The surface this binder covers on an acyl-CoA thioesterase from Phycisphaerae runs from a helix, across the exposed edge of a β-sheet, to a loop bearing a tryptophan. The binder, an 84-residue miniprotein, lays a helix along that surface and pairs one of its strands with the sheet. All structures here are modeled, and every verdict on binding is a prediction drawn from them, never a measurement.

Target sequence: MMAESSPPIGTPTHTWRTRVAYHECDPMGVVHHAVHVQWLGNARSDWCRSLGLPYTKLEDQGWWLAVRECSVVYEAPAHHDECVDVKLWLTSRTSTRMRHSYVLQVDDRVIARAHTELVCLNRNWRPSPIPPALLELIPECGHTST

Starting binder: SDWRERRRADFDRLLDAYLSMLEGRSDMAKEAARRAREAFDEAFAAGRLKQPPANSNTLTFRLDADENDGDDFNFFLTFFFSSG

A model of the two together, with the target as the first chain:
């Protein structure tokens, strides 16, 4: 059906901002396409940190949020010294998985859009329920609980 | 082979970017990174990593589990390039 491509609407769940460094660029000053992938992880880690549950705390309890799938659609280049806003939305959540959508932009210019799917794994490498401590801090994705 | 050497650095950078999303110091995160690197090296040596189409604008990473072994914890990391 209508799978995706519609930009997320409304206030992002979280925004992480970075300034493009020389080492992130090719010799022509254009950001290398692998860098966008790193920025998605940084934004998500920063989001969890802002909730008081950095990834290291989850790992200490025996949980690991693995990225099962990541896709990036590149739309425009970014250049050294530009500031990139990495906006993310939690778009769906199940008992064991979370999906996020991302829009990366410099001011009003969208440079990329992306999606990730994370799966919560236990020490036996099997999907397991997302820890309640995390569930209490994240939105319900269209379901009510208040 | 010379072609593969020129491409190796690009593929290494993509793998490193994906591994950065597998953040963690746990034994699980370290093992996942090791398996992903081994799978990548194997695919590269076998020539299974193809040059993306000239007009591709989409990159996909996927972590899959091996269904052939019931107690096996083998993960596969595959890279996909596509247009749209």
């Amino acid at each position: 059906m209508m799978a995706e491509s519609s930009p997320p609407i409304g206030t992002p769940t979280h925004t992480w901002r970075t300034r493009v460094a020389y080492h992130e660029c090719d010799p022509m000053g254009v950001v290398h396409h692998a860098v966008h992938v790193q920025w998605l992880g940084n934004a998500r880690s920063d989001w969890c940190r802002s909730l008081g549950l950095p990834y290291t705390k989850l790992e200490d309890q025996g949980w690991w949020l693995a990225v099962r799938e990541c896709s990036v659609v590149y739309e425009a280049p970014a250049h050294h010294d530009e500031c990139v806003d990495v906006k993310l939305w939690l778009t769906s959540r199940t008992s064991t998985r979370m999906r996020h959508s991302y829009v990366l932009q410099v001011d009003d210019r969208v440079i990329a859009r992306a999606h990730t799917e994370l799966v919560c794994l236990n020490r036996n490498w099997r999907p397991s329920p997302i820890p309640p401590a995390l569930l209490e801090l994240i939105p319900e994705c269209g379901h009510t609980s208040t | 082979s010379d072609w593969r050497e020129r491409r190796r650095a690009d593929f290494d950078r993509l793998l490193d970017a994906y591994l950065s999303m597998l953040e963690g110091r746990s034994d699980m995160a370290k093992e996942a990174a090791r398996r992903a690197r081994e799978a990548f090296d194997e695919a590269f040596a076998a020539g299974r990593l193809k040059q993306p189409p000239a007009n591709s604008n989409t990159l996909t990473f996927r972590l899959d589990a091996d269904e052939n072994d019931g107690d096996d914890f083998n993960f596969f990391l595959t890279f996909f390039f596509s247009s749209g």

Mutations are always in the binder. Each variant is built on, and compared with, the working design, meaning the best one so far.

Given E23R+L59I, the binder will likely bind no differently. In a binder loop, E23 hydrogen-bonds to the target's S45, whereas arginine only grazes Y55. On the pairing strand, I59 keeps the backbone hydrogen bond to the target's V72 and adds contact with H33 and Y74. Gains and losses may cancel, and neither mutation is kept.

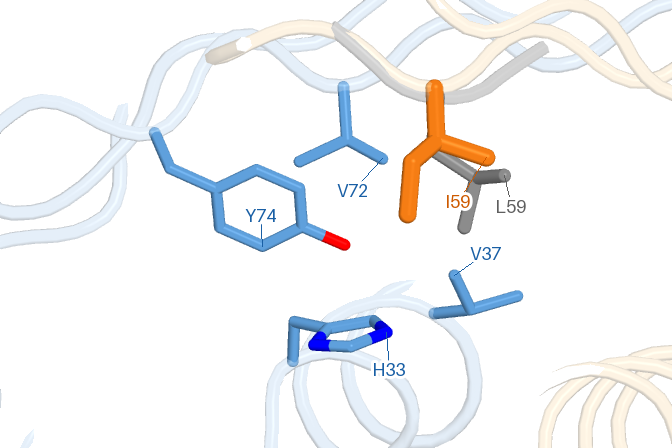
L59I near target H33, V37, V72 and Y74, with the old side chain gray, the new one orange and the target's residues blue. Only one of the repeated predictions is pictured each time, with dashes for its possible hydrogen bonds; the discussion ignores those that don't recur across predictions.

With D10E, the predicted verdict is no change. This first-helix aspartate just brushes the target's H32, and the longer glutamate brushes H33 too without settling against either. D10 stays.

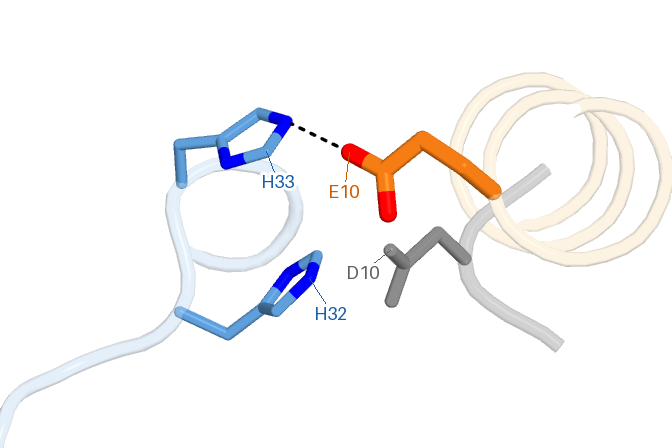
D10E beside target H32 and H33.

After L22N+D27P, predicted affinity increases greatly. At the end of the first helix, L22 leans on the target's W64; asparagine instead hydrogen-bonds to the backbone of V67, while binder Y18 loses its own bond there. In the second helix, D27 has no lasting contact, but proline rests against the target's W125. An amide suits exposed backbone and a proline ring suits an aromatic face, so either could contribute. This becomes the working design.

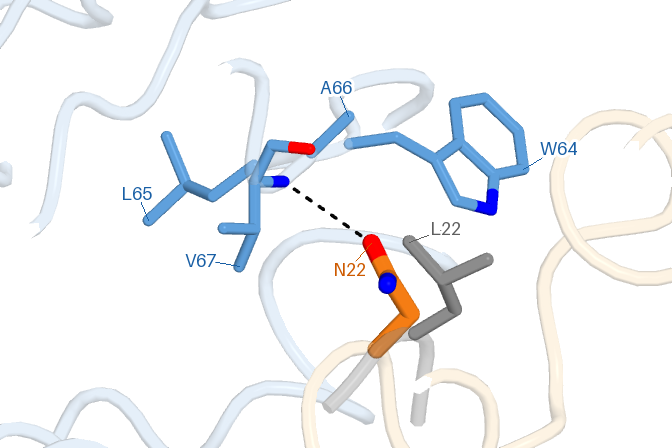
L22N beside target W64, L65, A66 and V67.

The M28L variant shows unchanged binding in the model. Leucine preserves this second-helix position's contact with the target's W125 and also reaches L121. Either hydrophobic side chain seems adequate, and M28 remains.

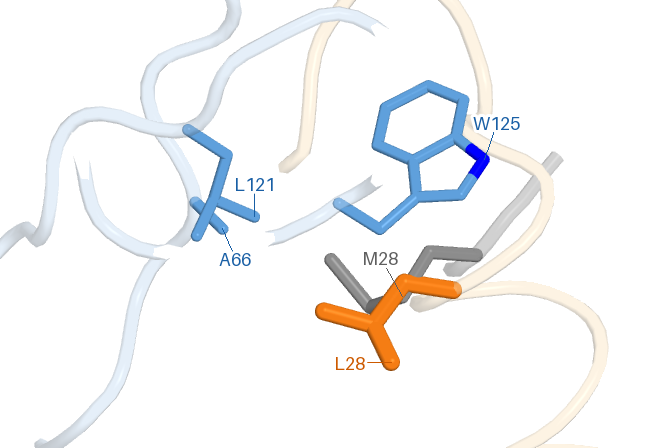
M28L among target A66, L121 and W125.

Carrying F73Y+F75M, the binder forms a predicted interaction matching that of the working design. At loop position 73, tyrosine extends phenylalanine's contact with the target's R126 to W125 and P127. On the second strand, methionine at 75 trades W125 for L121. The rearranged packing brings no evident gain and is not adopted.

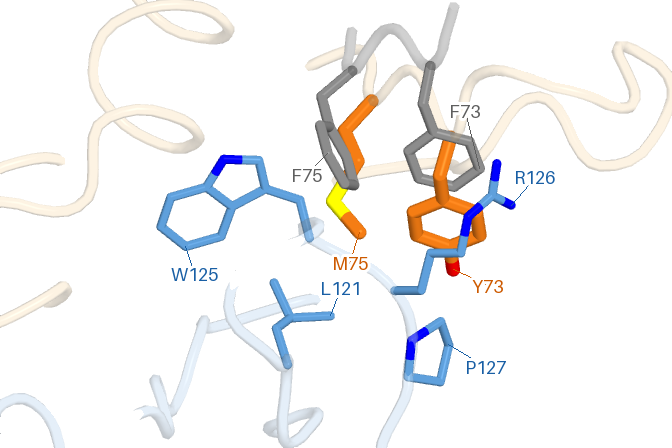
F73Y+F75M with target L121, W125, R126 and P127.

The binder bearing E23I+R62P is expected to engage the target far less tightly. Isoleucine gives up the hydrogen bond to the target's S45, proline loses R62's contact with the target's E69, and the binder shifts. Proline lacks a backbone NH and tends to distort strands, making it a plausible culprit in the pairing strand, though it is not tested alone. Both are discarded.

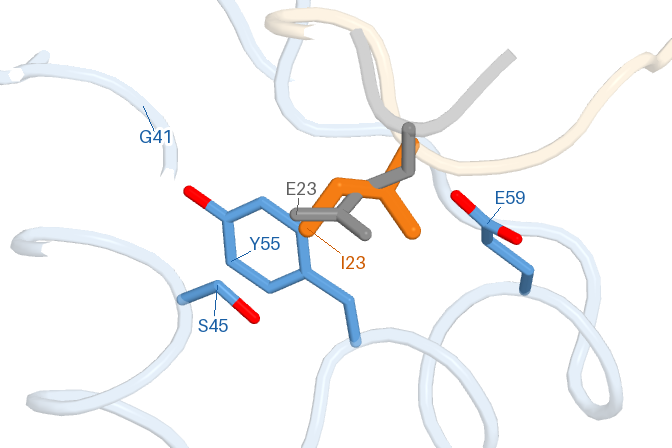
E23I near target G41, S45, Y55 and E59.

If the binder is given P27A+N57Y, it will likely bind far worse. Alanine loses proline's contact with the target's W125, and Y57 no longer makes N57's backbone bond to the target's Y74. The binder adopts a different pose, perhaps because two widely separated anchors go at once. P27 and N57 stay.

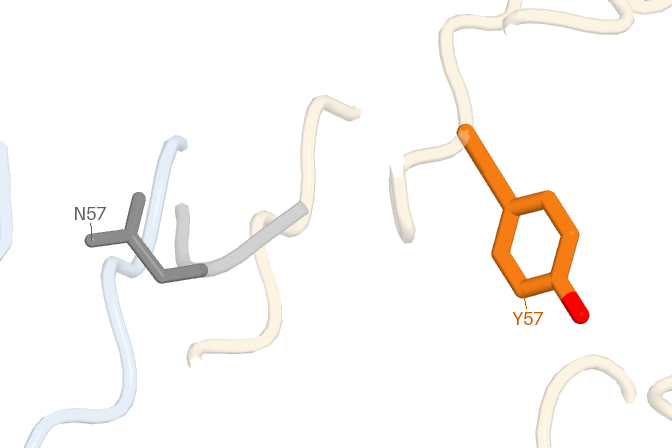
N57Y, with the old binder laid onto the new pose and no target residue close enough to draw.

Introducing Y18M+M28I brings a predicted impairment. In the first helix, Y18 only skims the target's V67, and methionine skims V37 instead. I28 still touches W125. The contacts do not explain the decline, although β-branched isoleucine generally suits helices less well than methionine or leucine. The pair is dropped.

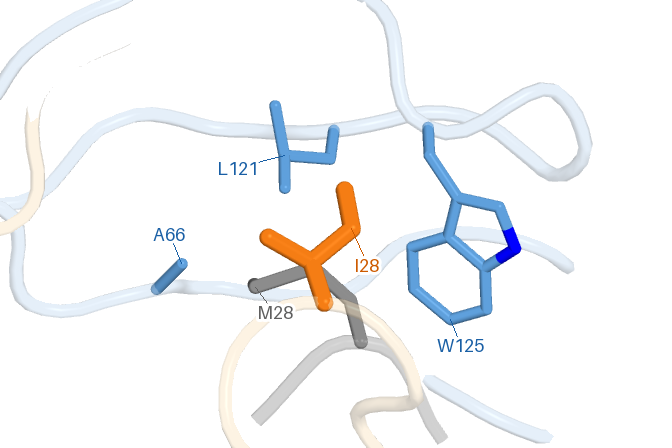
M28I among target A66, L121 and W125.

Following R13K+R25I, computed affinity is maintained. Lysine lies against the target's H32 just as arginine does, keeping a long, positive side chain on the first helix. Loop residue R25 has only glancing contact with the target's E59, D60 and W64, so isoleucine's lack of a partner apparently costs little. Both arginines remain.

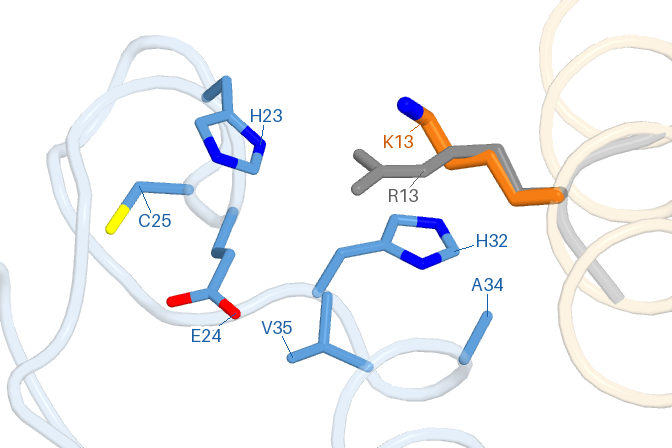
R13K near target H23, E24, H32 and A34.

The T60N+F75V variant shows unchanged predicted binding. On the pairing strand, threonine and asparagine alike make only slight contact with the target's C70 and S71. The smaller V75 loses touch with W125, suggesting that this contact is dispensable. Neither is carried forward.

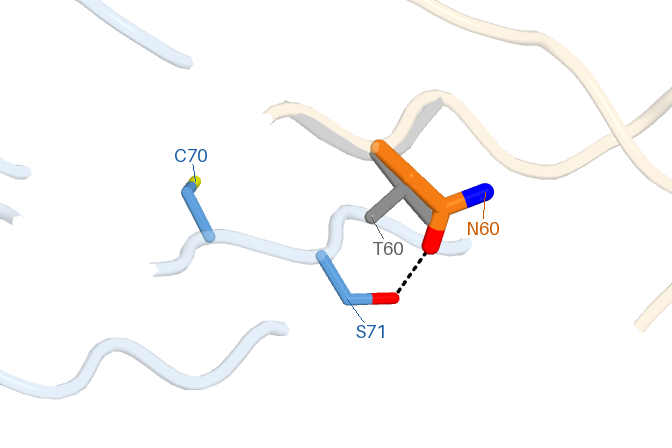
T60N beside target C70 and S71.

With L14I+M21E, the modeled interaction is much weaker than the working design's. Both sit in the first helix, where I14 retains leucine's contact with the target's A34. M21 nestles against the target's V37 and V67; glutamate leaves them, touching G41 and forming a salt bridge with R44. Binder D10 also loses its histidine contacts. The salt bridge probably cannot repay putting a charge in a hydrophobic spot, and the variant is set aside.

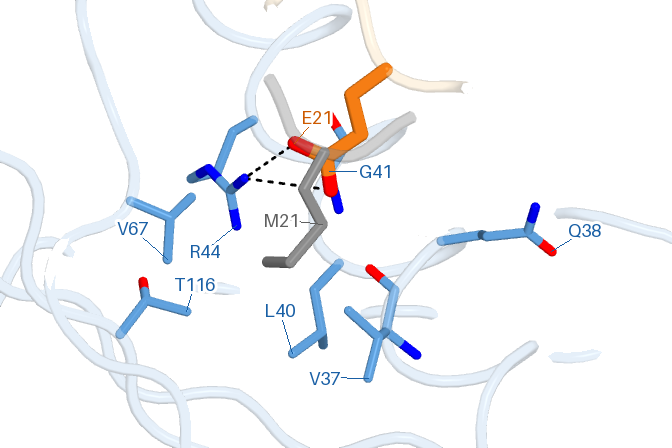
M21E among target V37, G41, R44 and V67.

Bearing L63K+F81M, the binder is predicted to hold the target less tightly. K63 keeps the pairing strand's backbone bond to the target's R68 but no longer packs against it, and brings a like charge nearby. On the second strand, M81 loses phenylalanine's contact with the target's H33. Either loss could matter, and both original residues stay.

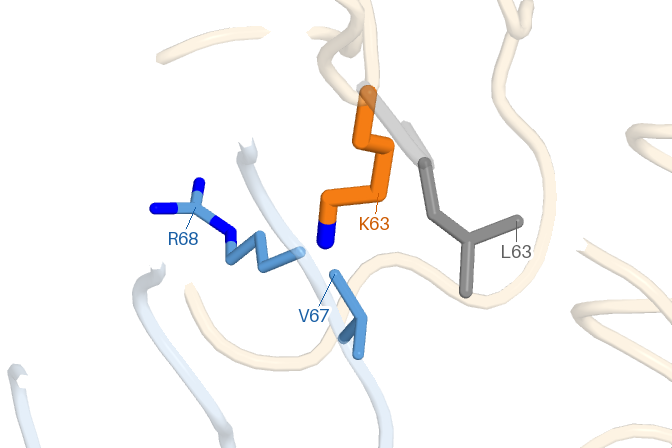
L63K beside target V67 and R68.

Given L14T+F73Y, the binder will likely bind about as well as before. Threonine swaps hydrophobic contact with the target's A34 for a hydrogen bond to H33, while Y73 touches P127 as well as R126. Position 14 appears to tolerate a small polar residue, but the working design stands.

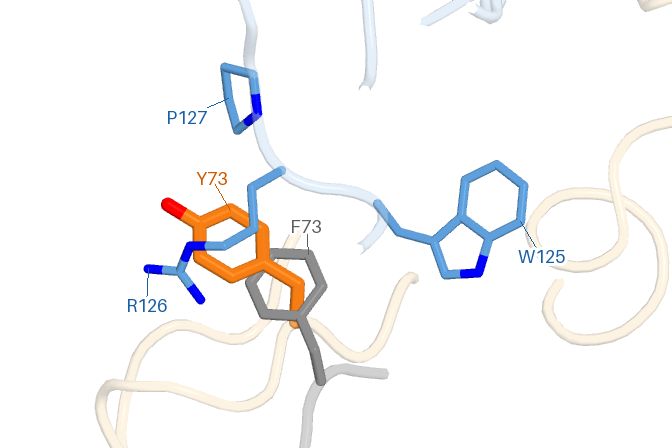
F73Y beside target W125, R126 and P127.

For S26P+L59H, the computed verdict is impairment. In the loop, proline turns a marginal contact into packing against the target's W125. H59 keeps its backbone bond to V72 and adds a hydrogen bond to the target's Y74. Elsewhere, binder D10 loses packing against H32 and H33, and binder F61 against V67. Those losses may outweigh the local gains, and the pair is not kept.

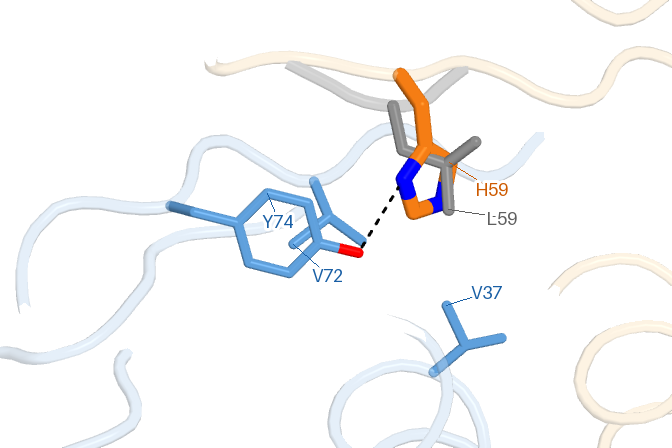
L59H near target V37, V72 and Y74.

After L19V+F73R, predicted affinity increases. Neither leucine nor valine at first-helix position 19 has steady contact with the target. R73 still lies against the target's R126, despite their like charges, and adds a hydrogen bond to the backbone of W125. Binder Y18 also regains its bond to V67. Arginine's long reach is a plausible source of the gain, though an indirect effect of valine cannot be excluded. Both join the working design.

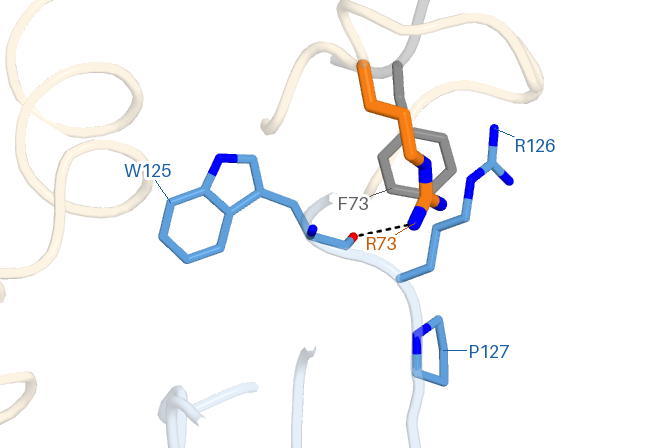
F73R beside target W125, R126 and P127.

The E23G variant shows better predicted binding. Glycine gives up the hydrogen bond to the target's S45 and the packing against S45 and Y55. Nearby, however, binder R25 now meets the target's T56, and binder P27 reaches W64. Glycine's backbone freedom may let the loop settle closer, which neither arginine nor isoleucine would offer. The mutation is kept.

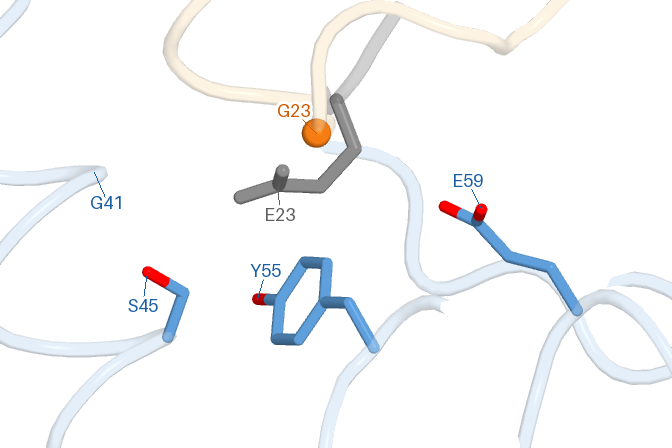
E23G near target G41, S45, Y55 and E59.

The best design overall thus carries L19V+L22N+E23G+D27P+F73R. It is predicted to bind far better than the starting binder, with a confidently modeled interface.

Final binder: SDWRERRRADFDRLLDAYVSMNGGRSPMAKEAARRAREAFDEAFAAGRLKQPPANSNTLTFRLDADENDGDDRNFFLTFFFSSG

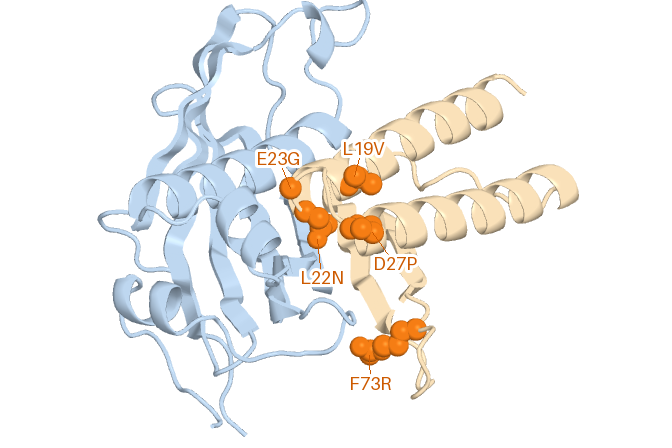
The whole final complex, with the target pale blue, the binder pale orange and the side chains that differ from the start as orange spheres.

For this target, the predictions favor an intact edge strand, with binder positions 57, 59, 61 and 63 bonding to the backbone of the target's Y74, V72, C70 and R68. They favor hydrophobic side chains at binder positions 21 and 61 against the target's V37 and V67, and hydrogen-bonding ones at 18 and 22 for the backbone of V67. Around the target's W125, the preferred binder has proline at 27, methionine or leucine at 28, and arginine at 73. Glycine at 23 suits the binder's loop, where R25 ends up forming salt bridges with the target's E59 and D60.

Judging from paired mutations, the things to avoid are proline in the pairing strand, a charge at 21, lysine facing the target's R68, and replacing P27 and N57 together. Extra contacts alone do not reliably improve predicted binding, and removing a side chain can help its neighbors fit.